# Substitutions in an antibody Fv against nurse shark liver fatty acid-binding protein

The binder, an antibody Fv, covers a surface of liver fatty acid-binding protein from Ginglymostoma cirratum made up of one face of a helix, the loop that follows it, and a neighboring turn with its flanking strands. The patch mixes hydrophobic side chains, charged groups and exposed backbone.

Target sequence: VEAFLGSWKLQKSHNFDEYMKNLDVSLAQRKVATTVKPKTIISLDGDVITIKTESTFKSTNIQFKLAEEFDETTADNRTTKTTVKLENGKLVQTQRWDGKETTLVRELQDGKLILTCTMGDVVCTREYVREQ

Starting binder: VH: EVQLVQSGAEVKKPGSSVKVSCKASGGTFSKSVVSWVRQAPGQGLEWMGGIFILVDVTNYAQKFQGRVTITADESTSTAYMELSSLRSEDTAVYYCARSEAEDTYLTEQSWGQGTLVTVSS VL: NFMLTQPHSVSESPGKTVTISCTRSSGSIGPYYVYWYQQRPGSAPTTVIYRGTERPSGVPDRFSGSIDSSSNSASLTISGLKTEDEADYYCQSPGDAFVSWVFGGGTKLTVL

This is the structural model for those sequences.
């Protein structure tokens, strides 16, 4: 978990529009979302992890303990049951709502934070660089 | 320096429409987020709607949905707000406000001088 | 949907300091997502604070903005009050929908 802490800025994104389509995000929201480069701030206080995401029009803030389910309101306004686990050095976030599931996996590669978002057969990658 | 110049005051009859213009200078117009805000006499500021010009995405306050249309013309660097089916309670000063979308945040807002619209029979 | 709540009015003497609060009803107040506008009678609003704490060029440094996450609020502080500071002050944040705005109800500042 310590290796993930800090401020990260989006640099590259692949297949994000298709991922958002699979989440039933409107065309208007997808157009706006693809124009911005969010900042993600990951912090730890005791055993509580905070992930803040800041973008041009919207921010989100989630706080959780590993392996403990919590209620999440996502940036696209889904209300999900969410669990985050540390598996093989990766932060694996699973969101479940309305019988559906998506995973957001964060891992470190060559000093970058790689976010892999999966919904069904659609896979999106988003690359973040450390900001400091 | 970013400046916004709005069209002049208008007197309108109930049931008609008004279209207010907001001409921008400075900055990069295509990156603009333009909001329309009105203020009835003695009242606070009320957001009506806005447009993100780069992707031509608009959003309207529920109160005005169906009566307001916000557009932009990049060739003239001008945003427009049209309010239809005017009523006496639509008498207000109408402002445009502009910022630019940067990667993560918006720039500071610049405000137009305001356009008084009076609706009377 | 959230609301931003401001006091209806505040007053203070010239030379003193006043603080105007802006409390968000639901969801976290984002430290870089609060804007403050000054509106003198008969005039258009002008931006005095953006991104929570930043001052536009030309705004005196006696104007400052702050965020208190524990009370889910933002504050505009004006020190060294001058009679010209007498105005209405509005806080504003982006709404839940993109390109949308939420205003506070406004605060009338009287300088006595």

Residues are numbered sequentially along each chain, without an antibody numbering scheme, and binder residues are marked heavy or light. All structures and outcomes are computational predictions, with no experimental confirmation. Each design is built on and compared with the reference, the best design so far, which is initially the starting binder.

## The helix face and the heavy-chain loops

Heavy F52T + heavy E102R is predicted to bind far more weakly than the reference. In CDR-H2, the heavy F52 ring lies against target V32 and T35 on the helix and F57 in the turn, whereas threonine only grazes F57. In CDR-H3, heavy R102 keeps the backbone hydrogen bond to target T56, but heavy D103 loses its main-chain bond with target K37. Lost hydrophobic packing is a plausible cause, although neither substitution is tested alone.

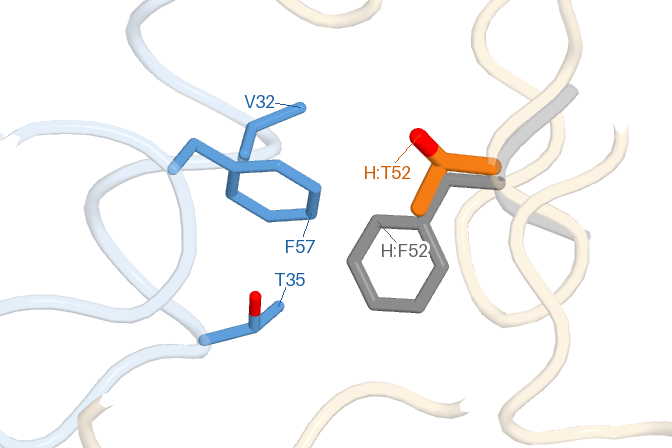
Heavy F52T, with the old side chain in gray, the new one in orange, and target V32, T35 and F57 in blue. Dashes in these pictures mark polar contacts in a single prediction; the text goes by what most predictions agree on, which may be fewer bonds.

Modeling suggests that, upon heavy D103E + heavy T104I, the binder loses affinity for the target. Glutamate preserves the salt bridge from CDR-H3 to target K9 but gives up the main-chain hydrogen bond with target K37. Isoleucine rests against target P38, replacing the threonine's hydrogen bonds to the backbone of target K37 and T56. The new nonpolar contact apparently does not make up for the lost polar ones.

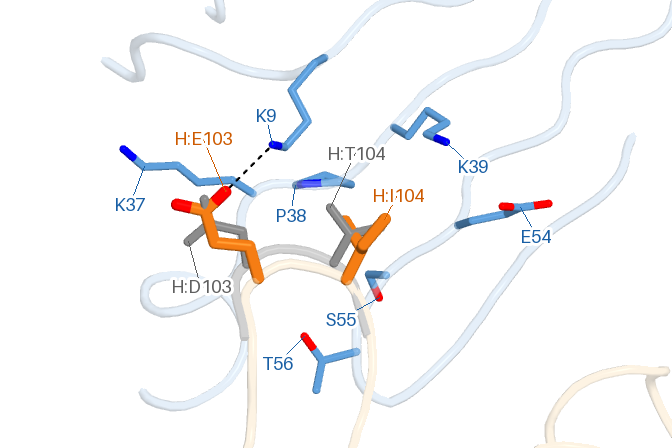
Heavy D103E + heavy T104I near target K9, K37, P38 and T56.

Versus the reference, heavy Y105H is predicted to bind about equally well. The CDR-H3 tyrosine hydrogen-bonds to target E54, while the shorter histidine only brushes target S55 and T56. The main-chain bond between heavy D103 and target K37 also disappears. Both bonds seem dispensable in this setting, and the starting binder remains the reference.

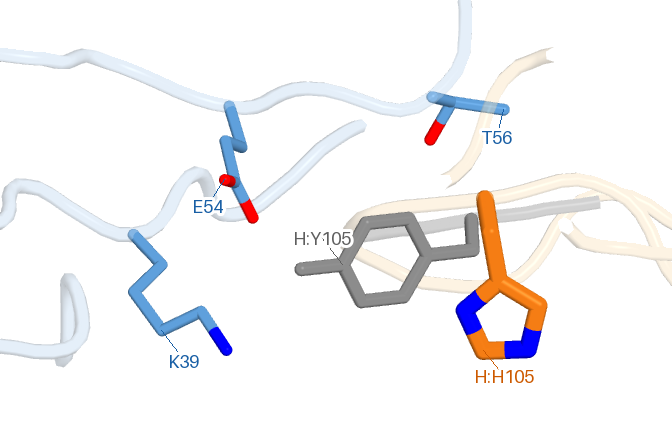
Heavy Y105H with target K39, E54 and T56.

## The light-chain loops beside the helix and turn

For light A97E + light F98P, computed binding is stronger than that of the reference. In CDR-L3, light A97 has no consistent contact, and its glutamate replacement just reaches target Q29. The phenylalanine covers target A28, Q29, V32 and F57, while proline retains only Q29, and light Y33 now meets target F57. The contacts alone do not explain the gain, though proline may stabilize a suitable loop shape. Both substitutions are carried forward.

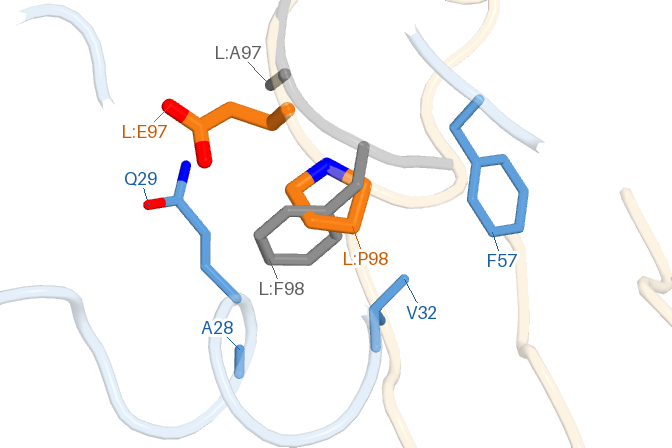
Light A97E + light F98P beside target A28, Q29, V32 and F57.

Modeling suggests that, with heavy Y105H + light P31D, the binder gains affinity. Histidine again forfeits the hydrogen bond to target E54. In CDR-L1, aspartate forms backbone hydrogen bonds with target S59, where proline has no lasting contact. Heavy T104 settles against target E54 and light Y32 against target K58, while light Y33 loses its bond to target S55 and its packing with F57 and K58.

Because heavy Y105H alone is neutral in the starting binder, the light-chain change is the likelier contributor, perhaps because removing proline frees the backbone and restores its amide hydrogen. It is not tested alone, however. This design becomes the reference.

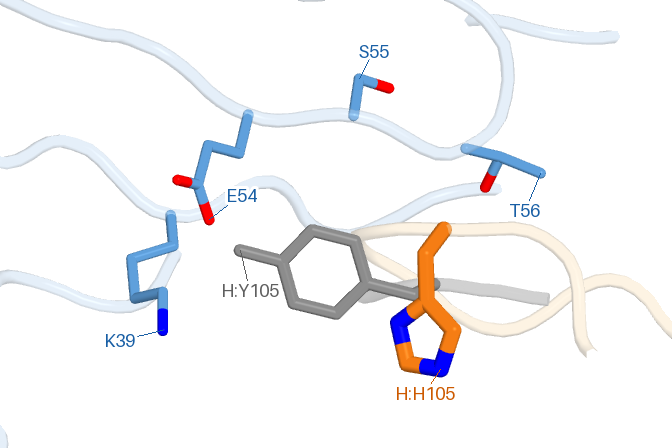
Heavy Y105H with target K39, E54, S55 and T56.

## CDR-H3 and the target lysines

Versus the reference, heavy D103K + light D96Y is expected to bind worse. Lysine stays against target K37 but loses the aspartate's salt bridge to target K9 and its main-chain bond with target T56. In CDR-L3, tyrosine leans on target N77, where light D96 only skims Q29 and N77. Placing a positive charge near these target lysines is probably unfavorable, although the tyrosine may share responsibility.

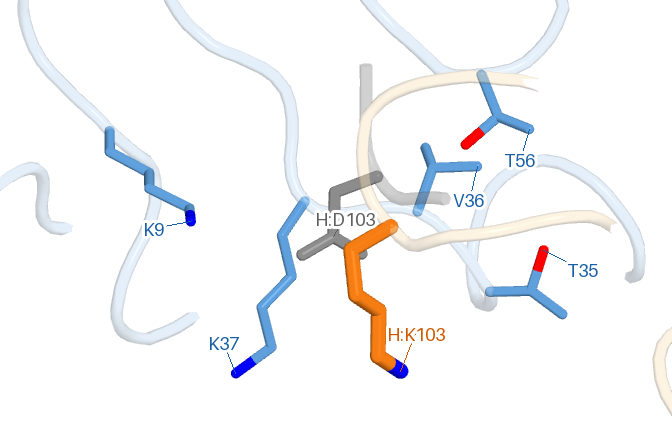
Heavy D103K near target K9, K37 and T56.

Heavy D103E + heavy H105P gives far weaker predicted binding than the reference. Glutamate retains the salt bridge to target K9 but none of the aspartate's hydrogen bonds with target K37 and T56. Proline, like histidine, makes only glancing contact with the turn. Heavy E102 also loses its bond to target T56, and heavy T104 its packing with target E54. The longer acid, the constrained proline backbone, or both may unseat CDR-H3, and the salt bridge appears insufficient to hold it.

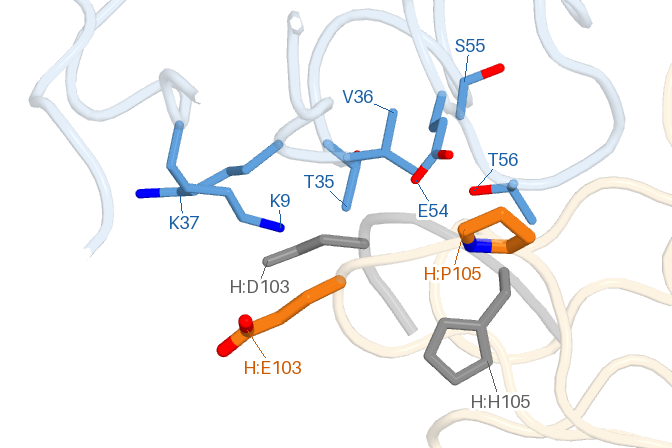
Heavy D103E + heavy H105P with target K9, K37, E54, S55 and T56.

## The hydrophobic patch around target V32 and F57

Modeling suggests that, upon heavy F52V + heavy E102D, affinity falls sharply. Valine still touches target F57 but no longer reaches V32 as the phenylalanine does. Aspartate preserves the backbone bond to target T56. Elsewhere, heavy T104 gains bonds to target T56 and light D31 loses its main-chain pairing with target S59. As with threonine at heavy 52, a small branched side chain may bridge helix and turn poorly, though its effect is again not isolated.

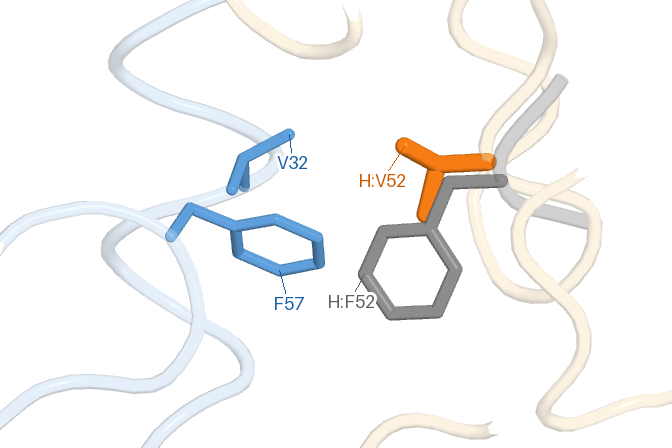
Heavy F52V beside target V32 and F57.

Against the reference, heavy V57S + light P98D is predicted to bind much worse. Heavy V57 in CDR-H2 sits against target A28 and K31, whereas serine makes only marginal contact with A28 and V32. Light P98, which in this reference covers target A28, Q29 and V32, gives way to an aspartate against V32 and F57. Both substitutions put polar groups on a largely nonpolar surface, where shedding their water is likely to be costly.

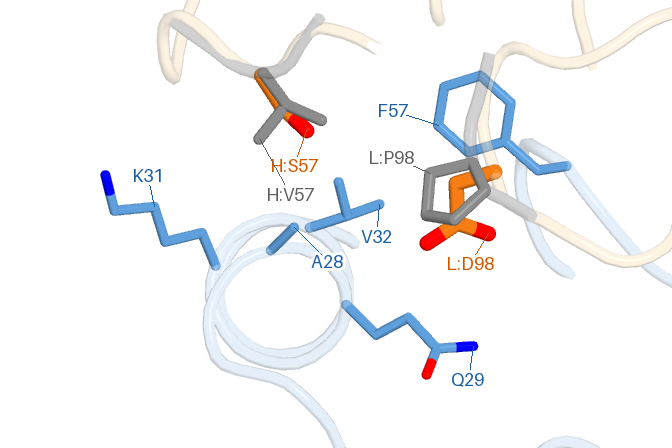
Heavy V57S + light P98D with target A28, Q29, K31, V32 and F57.

## Backbone contacts along the turn and its strands

Heavy E102Q + light D31Q is roughly equivalent to the reference in computed binding and is not carried forward. Each glutamine reproduces the backbone hydrogen bonds of the acid it replaces, heavy Q102 with target T56 and light Q31 with target S59. Negative charge therefore seems unnecessary at these positions, as would be expected of contacts made through the main chain.

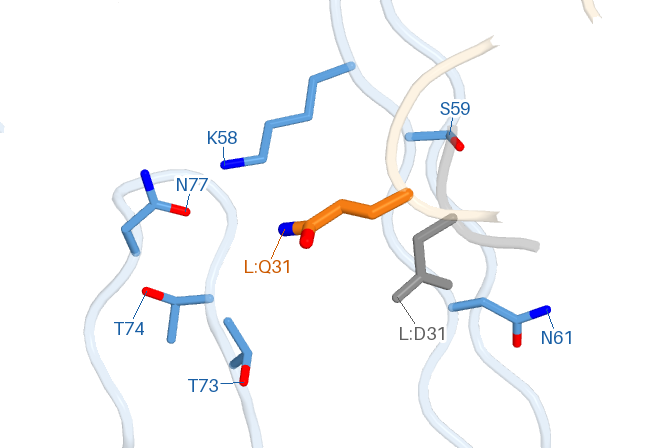
Light D31Q near target K58, S59 and N61.

Modeling suggests that heavy T104W + heavy H105Q lowers affinity. Tryptophan keeps the threonine's contacts with target K39 and E54, extends to K9 and P38, and adds a main-chain bond with T56. Glutamine, like histidine, remains at the fringe of target T56. Heavy D103 exchanges its packing against target K37 for a main-chain bond. The broader contact does not explain the loss, which could reflect the cost of fitting a bulky ring among charged residues or of replacing the histidine.

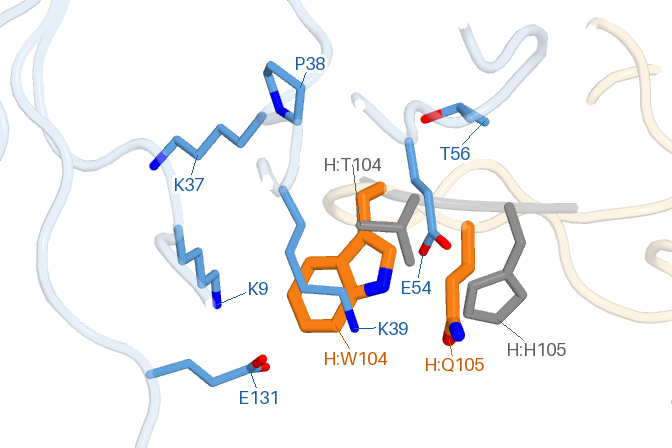
Heavy T104W + heavy H105Q with target K9, P38, K39, E54 and T56.

Versus the reference, heavy F52L + heavy D103N is expected to bind far worse. Leucine touches target V32 and F57, as phenylalanine does. Asparagine keeps hydrogen bonds to target K37 and T56 but loses the salt bridge to K9 and the main-chain pairing with T56. The missing charge may account for the drop, as may a poorer fit of leucine than of a flat aromatic ring.

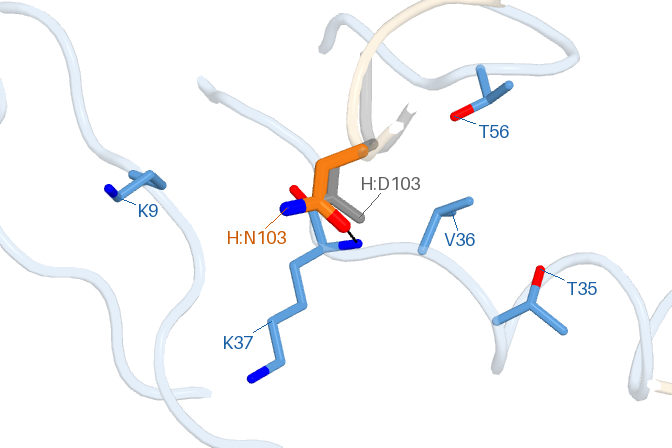
Heavy D103N near target K9, K37 and T56.

With heavy H105L alone, predicted binding is weaker than in the reference. Histidine lightly contacts target S55 and T56, and leucine only T56. The larger changes are in its neighbors: heavy E102 and D103 lose backbone hydrogen bonds to target T56, while heavy D103 gains a bond with target K37 and heavy T104 gains bonds with both. Heavy 105 may thus influence how CDR-H3 sits, with histidine serving better than an aliphatic side chain.

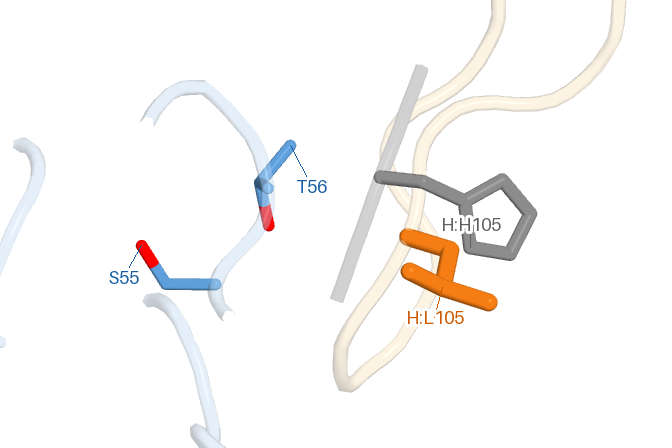
Heavy H105L beside target S55 and T56.

## The loops surrounding target T56 and F57

Modeling suggests that, upon light P94G, the binder gains affinity for the target. This CDR-L3 proline only grazes target F57, and glycine has no stable contact of its own. However, light Y33 recovers its hydrogen bond to the backbone of target S55 and its packing against F57 and K58. The benefit appears indirect, with the smaller, more flexible residue perhaps letting the tyrosine settle onto the turn. The substitution is carried into the reference.

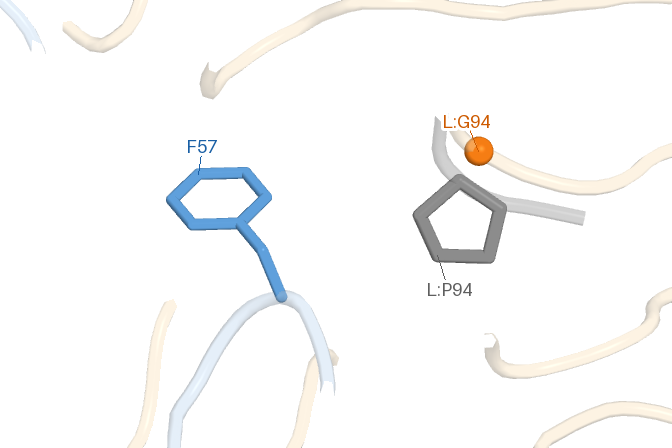
Light P94G with target F57.

Compared with the reference, heavy A101S + heavy D103L is predicted to bind worse. Alanine and serine at this CDR-H3 position both scarcely reach target T56. Leucine loses the aspartate's salt bridge to target K9 and its hydrogen bonds with K37 and T56. Contacts of heavy E102 with target T56, heavy T104 with target E54 and light E97 with target S26 also lapse. A nonpolar side chain seems ill suited to this polar site, although a contribution from serine cannot be excluded.

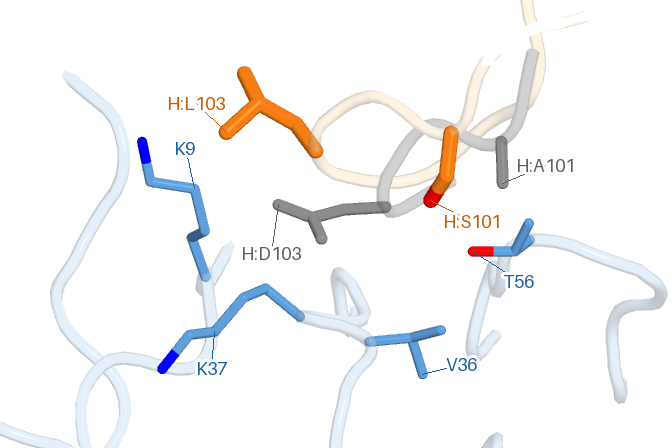
Heavy A101S + heavy D103L near target K9, V36, K37 and T56.

Heavy V33W gives far weaker computed binding than the reference. Both valine and tryptophan at this CDR-H1 position lie against target F57. With tryptophan, heavy D103 loses hydrogen bonds to the backbone of target K37 and T56, and heavy T104 leaves target E54, although light Y32 gains a bond to target K58. The large indole probably crowds the interface and displaces CDR-H3.

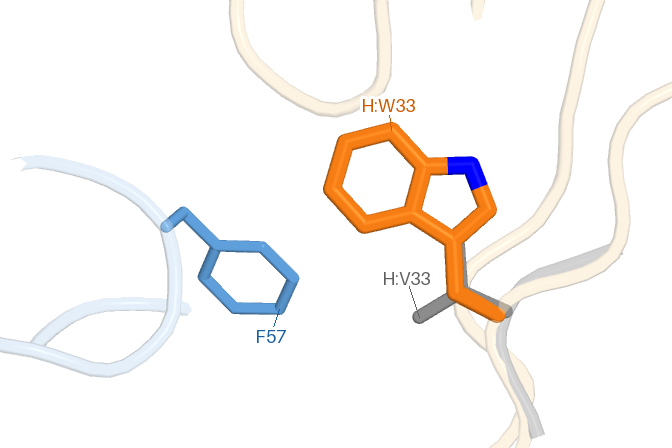
Heavy V33W beside target F57.

## The complete interface

The best design combines heavy Y105H + light P31D + light P94G + light A97E + light F98P. It is predicted to bind far better than the starting binder, and its interface is modeled with confidence.

Final binder: VH: EVQLVQSGAEVKKPGSSVKVSCKASGGTFSKSVVSWVRQAPGQGLEWMGGIFILVDVTNYAQKFQGRVTITADESTSTAYMELSSLRSEDTAVYYCARSEAEDTHLTEQSWGQGTLVTVSS VL: NFMLTQPHSVSESPGKTVTISCTRSSGSIGDYYVYWYQQRPGSAPTTVIYRGTERPSGVPDRFSGSIDSSSNSASLTISGLKTEDEADYYCQSGGDEPVSWVFGGGTKLTVL

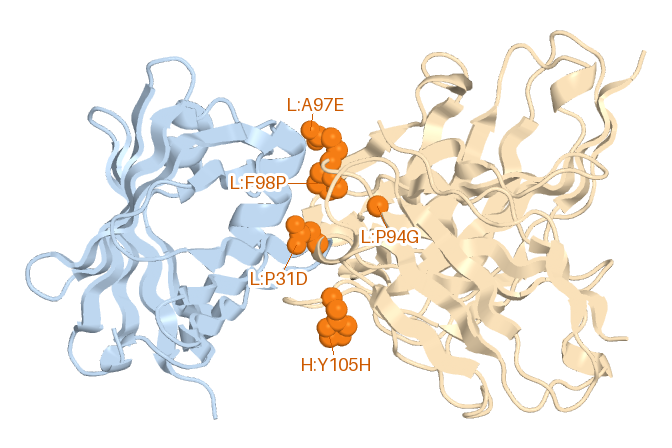
The final complex, with the target in pale blue, the binder in pale orange and side chains that differ from the start as orange spheres.

The predictions favor close, nonpolar cover for target F57 and the adjacent helix. Heavy V33, F52 and L106 surround target F57 together with light Y33, P98 and V99, while heavy L54, V55 and V57 line the helix. Heavy 33 favors compact valine over tryptophan. Paired substitutions suggest keeping an aromatic ring at heavy 52 and avoiding polar side chains at heavy 57 and light 98.

On the polar side, the predictions favor aspartate at heavy 103, a short acid that reaches target K9 while bonding to the backbone of target K37 and T56. Every design that replaces it fares worse, though each also carries another substitution. The favored neighbors are threonine at heavy 104 and histidine at heavy 105, where tyrosine performs similarly in the starting binder. Leucine at heavy 105 is best avoided, as, less certainly, are proline or glutamine there and larger hydrophobic residues at heavy 104.

Heavy 102 and light 31 bond through the backbone to target T56 and S59, respectively, and accept either an acid or glutamine. In CDR-L3, the predictions favor glycine at light 94 and the pairing of light E97 with light P98. Overall, they reward side chains that let the loops lie closely against the helix and turn, and disfavor added bulk that disturbs the hydrogen bonds of CDR-H3.